# Editing a nanobody against a DUF1659 protein

The target was a DUF1659 domain-containing protein from Bacillaceae.

Target sequence: MAQTMVKAMKLRLTYEIGIGEGGKAIFKSKTYGGVVETATADQLFQVGQALASLSNDPLSMLEKNDLYEVIG

Starting nanobody, numbered sequentially along the chain: QLQLVESGGGLVQAGGSLRLSCTASGSVRRMGWFRQGPGKEREFVAYIYWSNGKTYYADSVKGRFTISRDNAKNTLYLQMNSLKSEDTAVYYCAASAPGGGGREEVWGKGTRVTVSS

Structure prediction before any mutation:
Amino acid sequence: MAQTMVKAMKLRLTYEIGIGEGGKAIFKSKTYGGVVETATADQLFQVGQALASLSNDPLSMLEKNDLYEVIG
Amino acid sequence: QLQLVESGGGLVQAGGSLRLSCTASGSVRRMGWFRQGPGKEREFVAYIYWSNGKTYYADSVKGRFTISRDNAKNTLYLQMNSLKSEDTAVYYCAASAPGGGGREEVWGKGTRVTVSS
Repeated sequence: MAQTMVKAMKLRLTYEIGIGEGGKAIFKSKTYGGVVETATADQLFQVGQALASLSNDPLSMLEKNDLYEVIG
Repeated sequence: QLQLVESGGGLVQAGGSLRLSCTASGSVRRMGWFRQGPGKEREFVAYIYWSNGKTYYADSVKGRFTISRDNAKNTLYLQMNSLKSEDTAVYYCAASAPGGGGREEVWGKGTRVTVSS
């Protein structure tokens, strides 16, 4: 019976870094690895906000990126 | 729902000045102005980011227009100097709210600016 097994868990922050041609927002992302499997959404949110507070650019999005291996 | 109310439009002679205002009903990440002239597509005019005050301008208005904000009144301003007939347009206030990805903008109803020669 096939299963999935988590291989990596990352937190991705996307910032608005400026305005380009036509008034369109420009985005840039930073990704942080080493997220433990037991991390809660509240913990991830708190960490994301703390990291965002170190940037002059406003945070646009905070994402949890998980990678799974399918094992048979 | 974030709402935007513009004011300050009117008729002005070329070379004159006018100040537009836009009041937001809630928190914003950035606010700015777009305009649509007769027979033209809507074009970017200026943006200001609320948290850091950084400004961006279209090349056609640099040096003539100044965007600013009043945090206490949650109000955006556009000071338009040295107006030209090609500045004639409906000016729309636009804003992006905090959260929700921030890729969509909310628009006001617009305020008309007519520059006579």

All structures and effects on binding were computed by a model, and none was measured.

## Round 1: Y49V

With the starting nanobody as the parent, Y49 at the beginning of its second binding loop, CDR2, was changed to the smaller, branched valine. The model could not reliably place the parent on the target, so the tyrosine's contacts were unknown. The variant scored below the parent and was dropped. Its placement was also uncertain, leaving no contacts to explain the result.

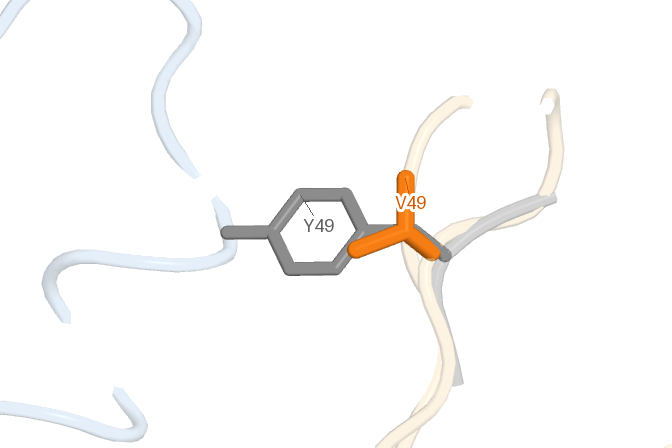
Y49V, with the parent laid onto the variant's pose, the old side chain in gray and the new in orange; target residues, blue in close-ups, are too distant to appear here. Only one of the repeated predictions is pictured each time, with dashes for its possible hydrogen bonds; the text follows the consensus of the predictions, so the two can differ.

## Round 2: Y49W

The same binder tyrosine was replaced with tryptophan, which kept an aromatic side chain but enlarged it. This edit was predicted to diminish binding. No dependable pose emerged, but the result suggested that aromatic character alone did not make a substitute for tyrosine.

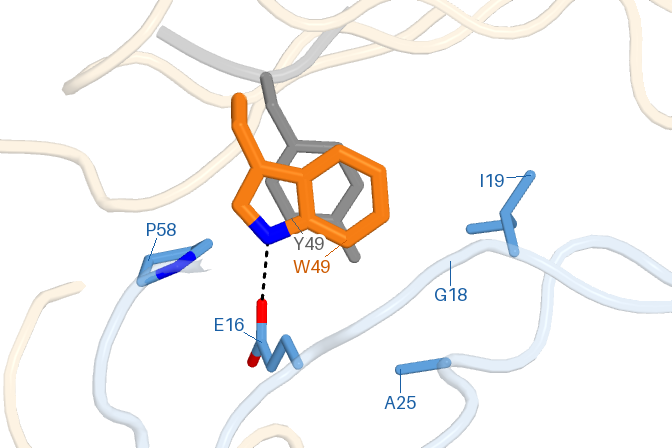
Y49W with target residues E16, G18, I19, A25 and P58.

## Round 3: Y56F

At the far end of CDR2, binder Y56, whose partners were likewise unknown, became phenylalanine. The variant was inferior by the score. Only a hydroxyl group had been removed, so that group may have been useful, but the uncertain pose could not show how.

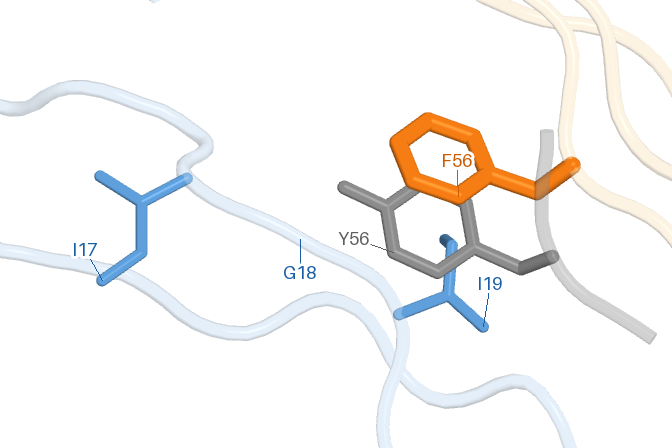
Y56F with target residues I17, G18 and I19.

## Round 4: R103F

In the third binding loop, CDR3, binder R103 was exchanged for phenylalanine, trading a positive charge with no established partner for a hydrophobic ring. By the model, this variant was less likely to bind than the parent. Its position on the target remained unresolved, as did the cause of the decline.

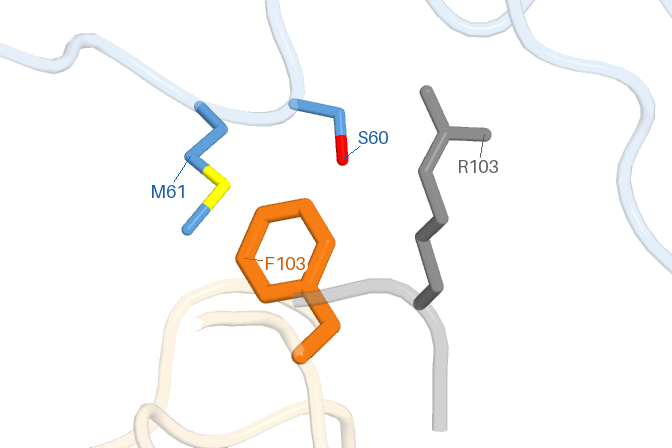
R103F with target S60 and M61, the parent laid onto the variant's pose.

## Round 5: Y49T

Binder Y49 was next changed to threonine, which carries a hydroxyl on a much shorter side chain. The variant scored below the parent and had no trustworthy pose. A hydroxyl without the ring's size and reach was apparently not enough.

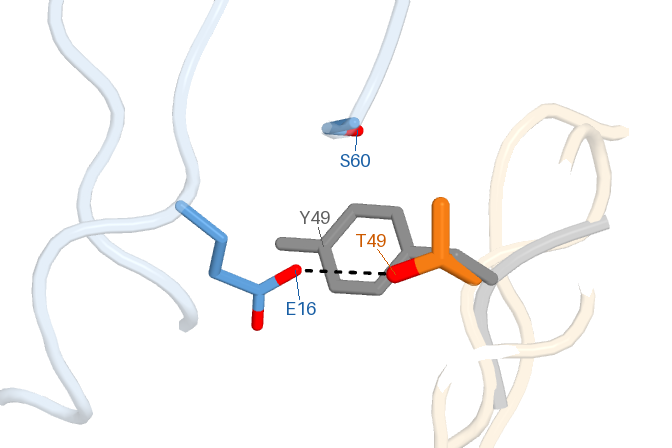
Y49T with target E16 and S60, the parent superimposed on the variant's pose.

## Round 6: S96N

Near the base of CDR3, binder S96, with no known contacts, became the larger polar residue asparagine. Predicted binding diminished. The model again failed to settle on a complex, so no interaction could be blamed.

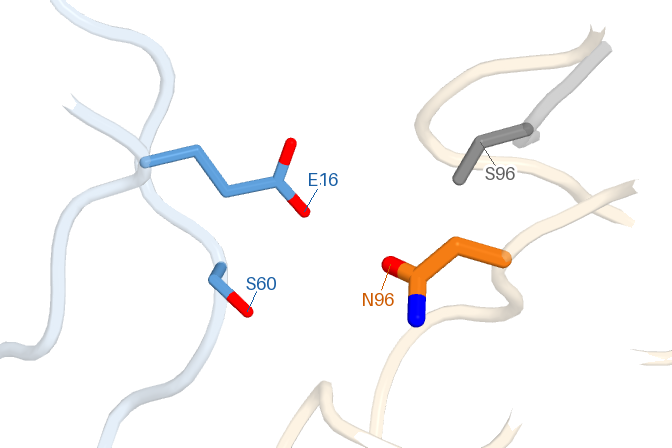
S96N with target residues E16 and S60.

## Round 7: Y49K

Lysine put a flexible, positively charged chain in place of the ring of binder Y49. The variant was inferior by the score, and the starting design remained the parent. There was no reliable pose to interpret, but tyrosine had now outscored valine, tryptophan, threonine and lysine, perhaps because it combined a ring with a hydroxyl.

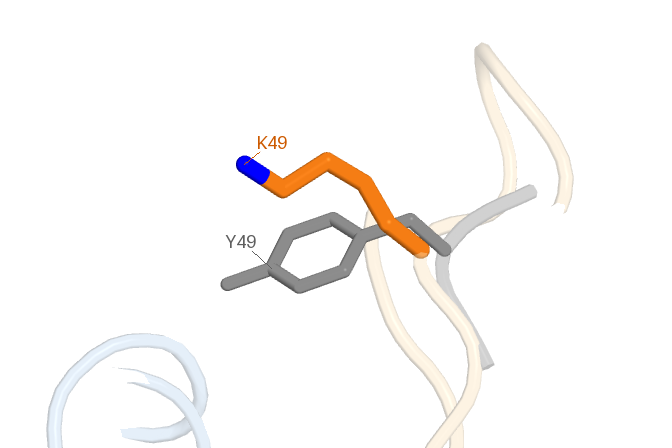
Y49K, with the parent laid onto the variant's pose and no target residue near enough to draw.

## Round 8: S51K

Within CDR2, binder S51, whose contacts were also undetermined, was replaced with lysine. The edit was predicted to boost binding, and the variant became the new parent.

The model could now place the nanobody on the target. Binder K51 formed hydrogen bonds to the backbone of target A52 and S55 and lay against target N56 and P58, where a helix gave way to a loop. Backbone carbonyls at the end of a helix often lack partners and welcome a positive charge. Lysine probably reached oxygens that serine was too short to engage.

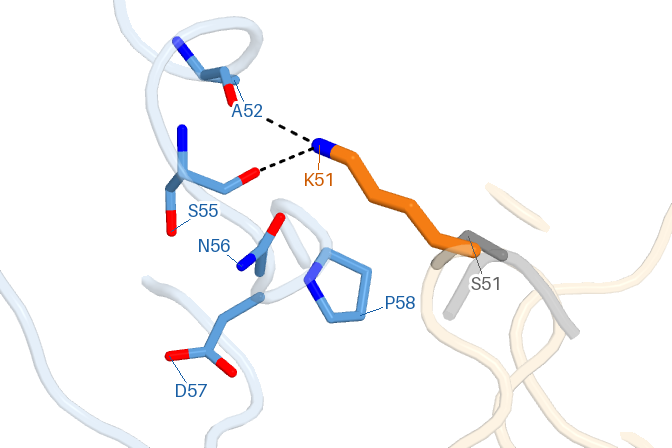
S51K with target residues A52, S55, N56, D57 and P58.

## Round 9: R30Y

Binder R30, in the first binding loop, CDR1, formed a salt bridge with target E16 and was changed to tyrosine. The variant scored far below the new parent and lost its well-defined pose. A neutral ring could not replace the charge pairing with glutamate, which was the likely cause.

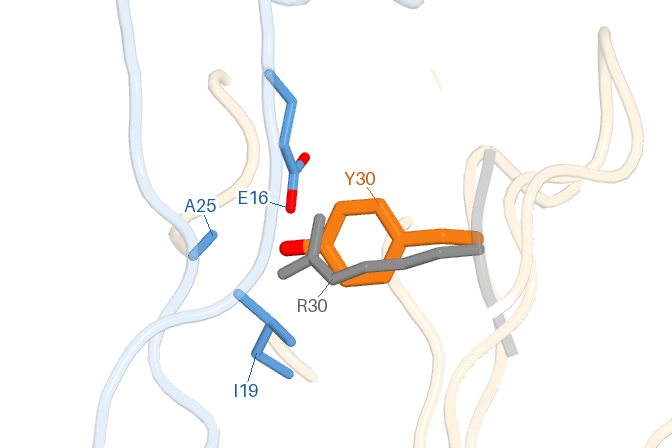
R30Y with target residues E16, I19 and A25.

## Round 10: G102V

Valine replaced binder G102, a CDR3 residue with no consistent contact to the target. By the model, the variant was far less likely to bind, and its placement became uncertain. Lost contacts did not explain this. Glycine permits backbone angles that valine resists, so the loop may have changed shape.

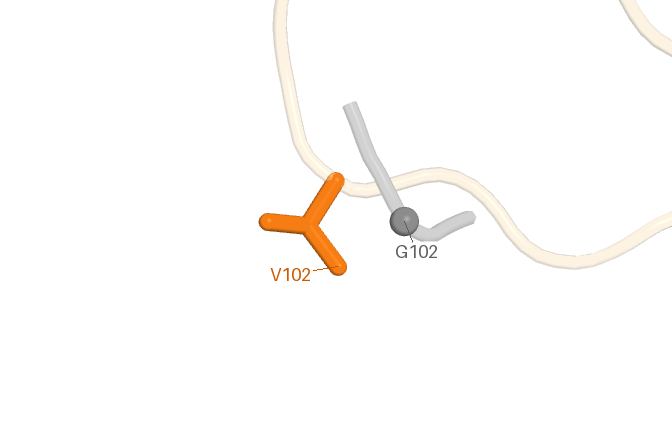
G102V laid onto the parent's pose, with no target residue close enough to show.

## Round 11: K54P

Binder K54 in CDR2, which only grazed target D57, became proline. Predicted binding diminished sharply, and no reliable pose remained. So light a contact seemed insufficient to account for the loss. More plausibly, proline's rigid ring and missing backbone NH distorted the loop carrying K51.

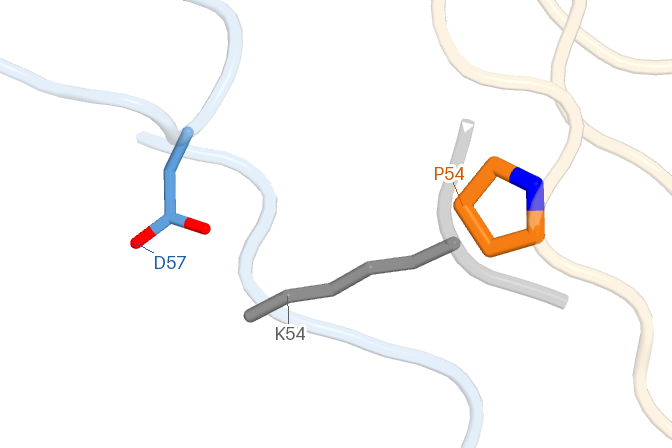
K54P with target residue D57.

## Round 12: R29H

In CDR1, binder R29 rested against target E16 and P58 and formed a salt bridge with E16. It was replaced with histidine. The variant was far inferior by the score and could not be placed with confidence. Histidine is shorter and mostly uncharged at neutral pH, so it probably gave up arginine's interactions with nothing to compensate.

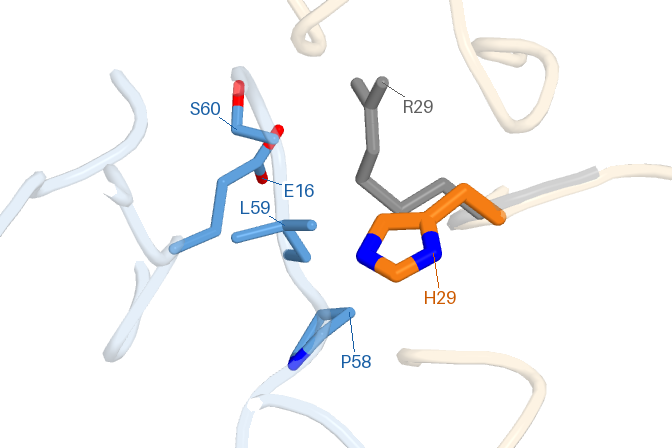
R29H laid onto the parent's pose, with target E16, P58, L59 and S60.

## Round 13: N52Q + Y56L

Binder N52, which touched target N56 and hydrogen-bonded to its backbone, was lengthened to glutamine. At the same time binder Y56, which lay against target G18 and I19, became leucine. The pair scored far below the parent and left no dependable pose. Glutamine may have misplaced the amide, or leucine may have covered the target strand less well than a flat ring, but the effects could not be separated.

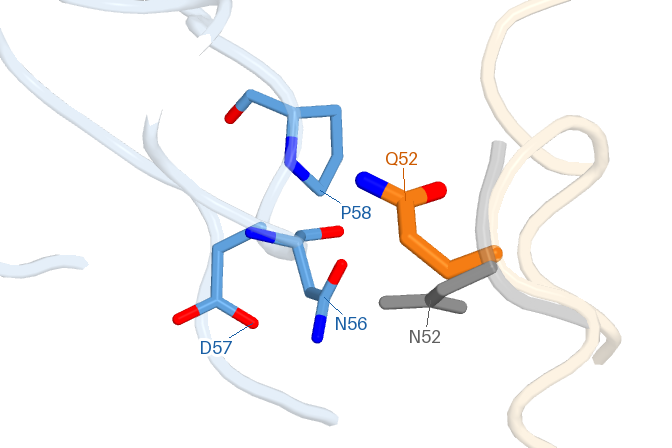
N52Q, with the variant laid onto the parent's pose, beside target N56, D57 and P58.

## Round 14: R29L + Y56S

Leucine replaced binder R29, the partner of target E16 and P58, while serine replaced binder Y56, the ring against target G18 and I19. Together the edits were predicted to diminish binding greatly, and the parent was kept. The new contacts could not be established. Removing a charge and a packing surface together probably cost more than the replacements returned, although neither edit was tested alone.

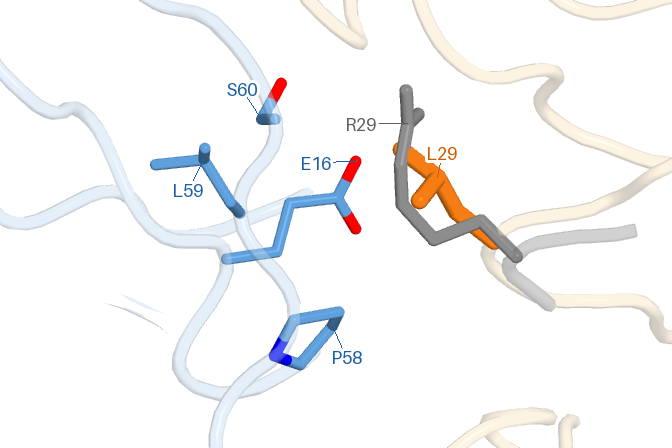
R29L with target residues E16, P58, L59 and S60.

## Round 15: R29S + G99L

Binder R29, still paired with target E16 and touching P58, was shortened to serine. In CDR3, binder G99, which only brushed target S60, became leucine. This variant scored above the parent, and both edits were carried forward.

Binder S29 kept only a glancing contact with target P58, and the salt bridge at this position was gone. Binder L99, however, nestled against target F45, L59, M61 and L62, and binder R103 gained a contact with M61. Covering this hydrophobic patch plausibly outweighed the lost charge pair, though neither edit could be credited alone. Arginine at position 29 was evidently dispensable in this combination.

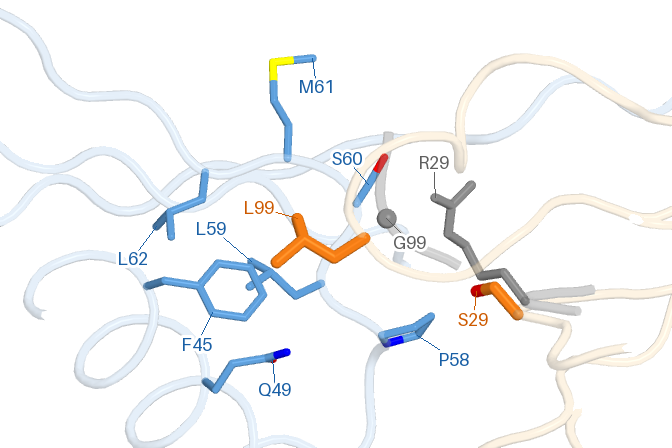
R29S + G99L with target residues F45, Q49 and P58 through L62.

## Round 16: S96V

Binder S96, which made no persistent contact with the target, was changed to valine. The variant was superior by the score and replaced the parent.

V96 made no lasting contact either, so direct interactions did not explain the gain. Elsewhere, binder R30 now leaned against target I19. A small, branched, nonpolar residue may have helped arrange the neighboring loops in a way that polar asparagine had not, although S96N had been tested on a different parent.

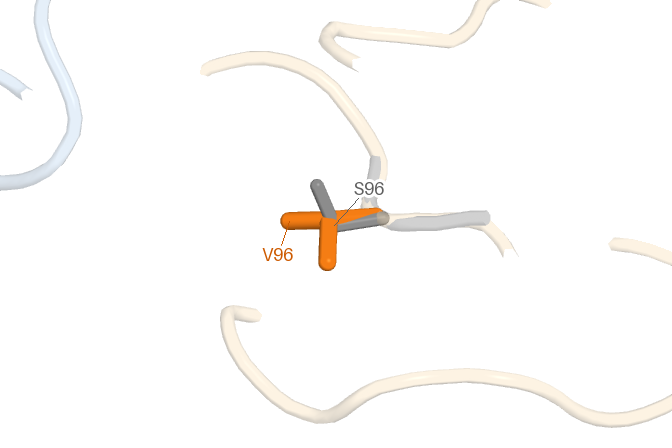
S96V, with no target residue near enough to draw.

## The design carrying R29S + S51K + S96V + G99L

The best design overall combined these four edits. It scored far above the start, and its interface was predicted with moderate confidence.

Final sequence: QLQLVESGGGLVQAGGSLRLSCTASGSVSRMGWFRQGPGKEREFVAYIYWKNGKTYYADSVKGRFTISRDNAKNTLYLQMNSLKSEDTAVYYCAAVAPLGGGREEVWGKGTRVTVSS

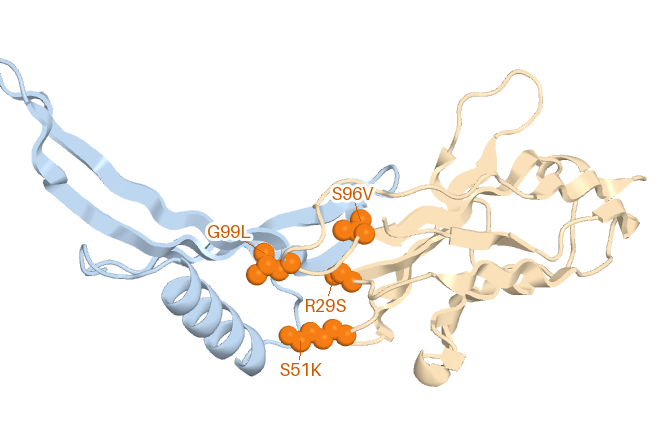
The whole final complex, with the target in pale blue, the binder in pale orange and the side chains of R29S + S51K + S96V + G99L as orange spheres.

The predictions favored a binder that engaged three parts of this target. At the end of the target helix and the following loop, they favored hydrogen-bond donors that reached the backbone: binder K51 for target A52 and S55, and binder N52 for target N56. At the hydrophobic patch of target F45, L59, M61 and L62, the best design offered a nonpolar side chain, L99, with R103 also against M61.

Around target E16 to G23, the favored chemistry was a positive charge among aromatic rings. Binder R30 paired with E16, while binder Y49 hydrogen-bonded to E16 and the G18 backbone and also touched I19 and P58. Binder F44, Y47 and Y56 gathered around target I19. Away from direct contact, the model preferred valine at binder position 96.

The predictions argued against removing the charge of binder R30, replacing Y49 or Y56, or giving up R29 without a gain elsewhere. They also disfavored proline at position 54 and valine at position 102, probably because loop shape mattered even where a residue made little contact with the target.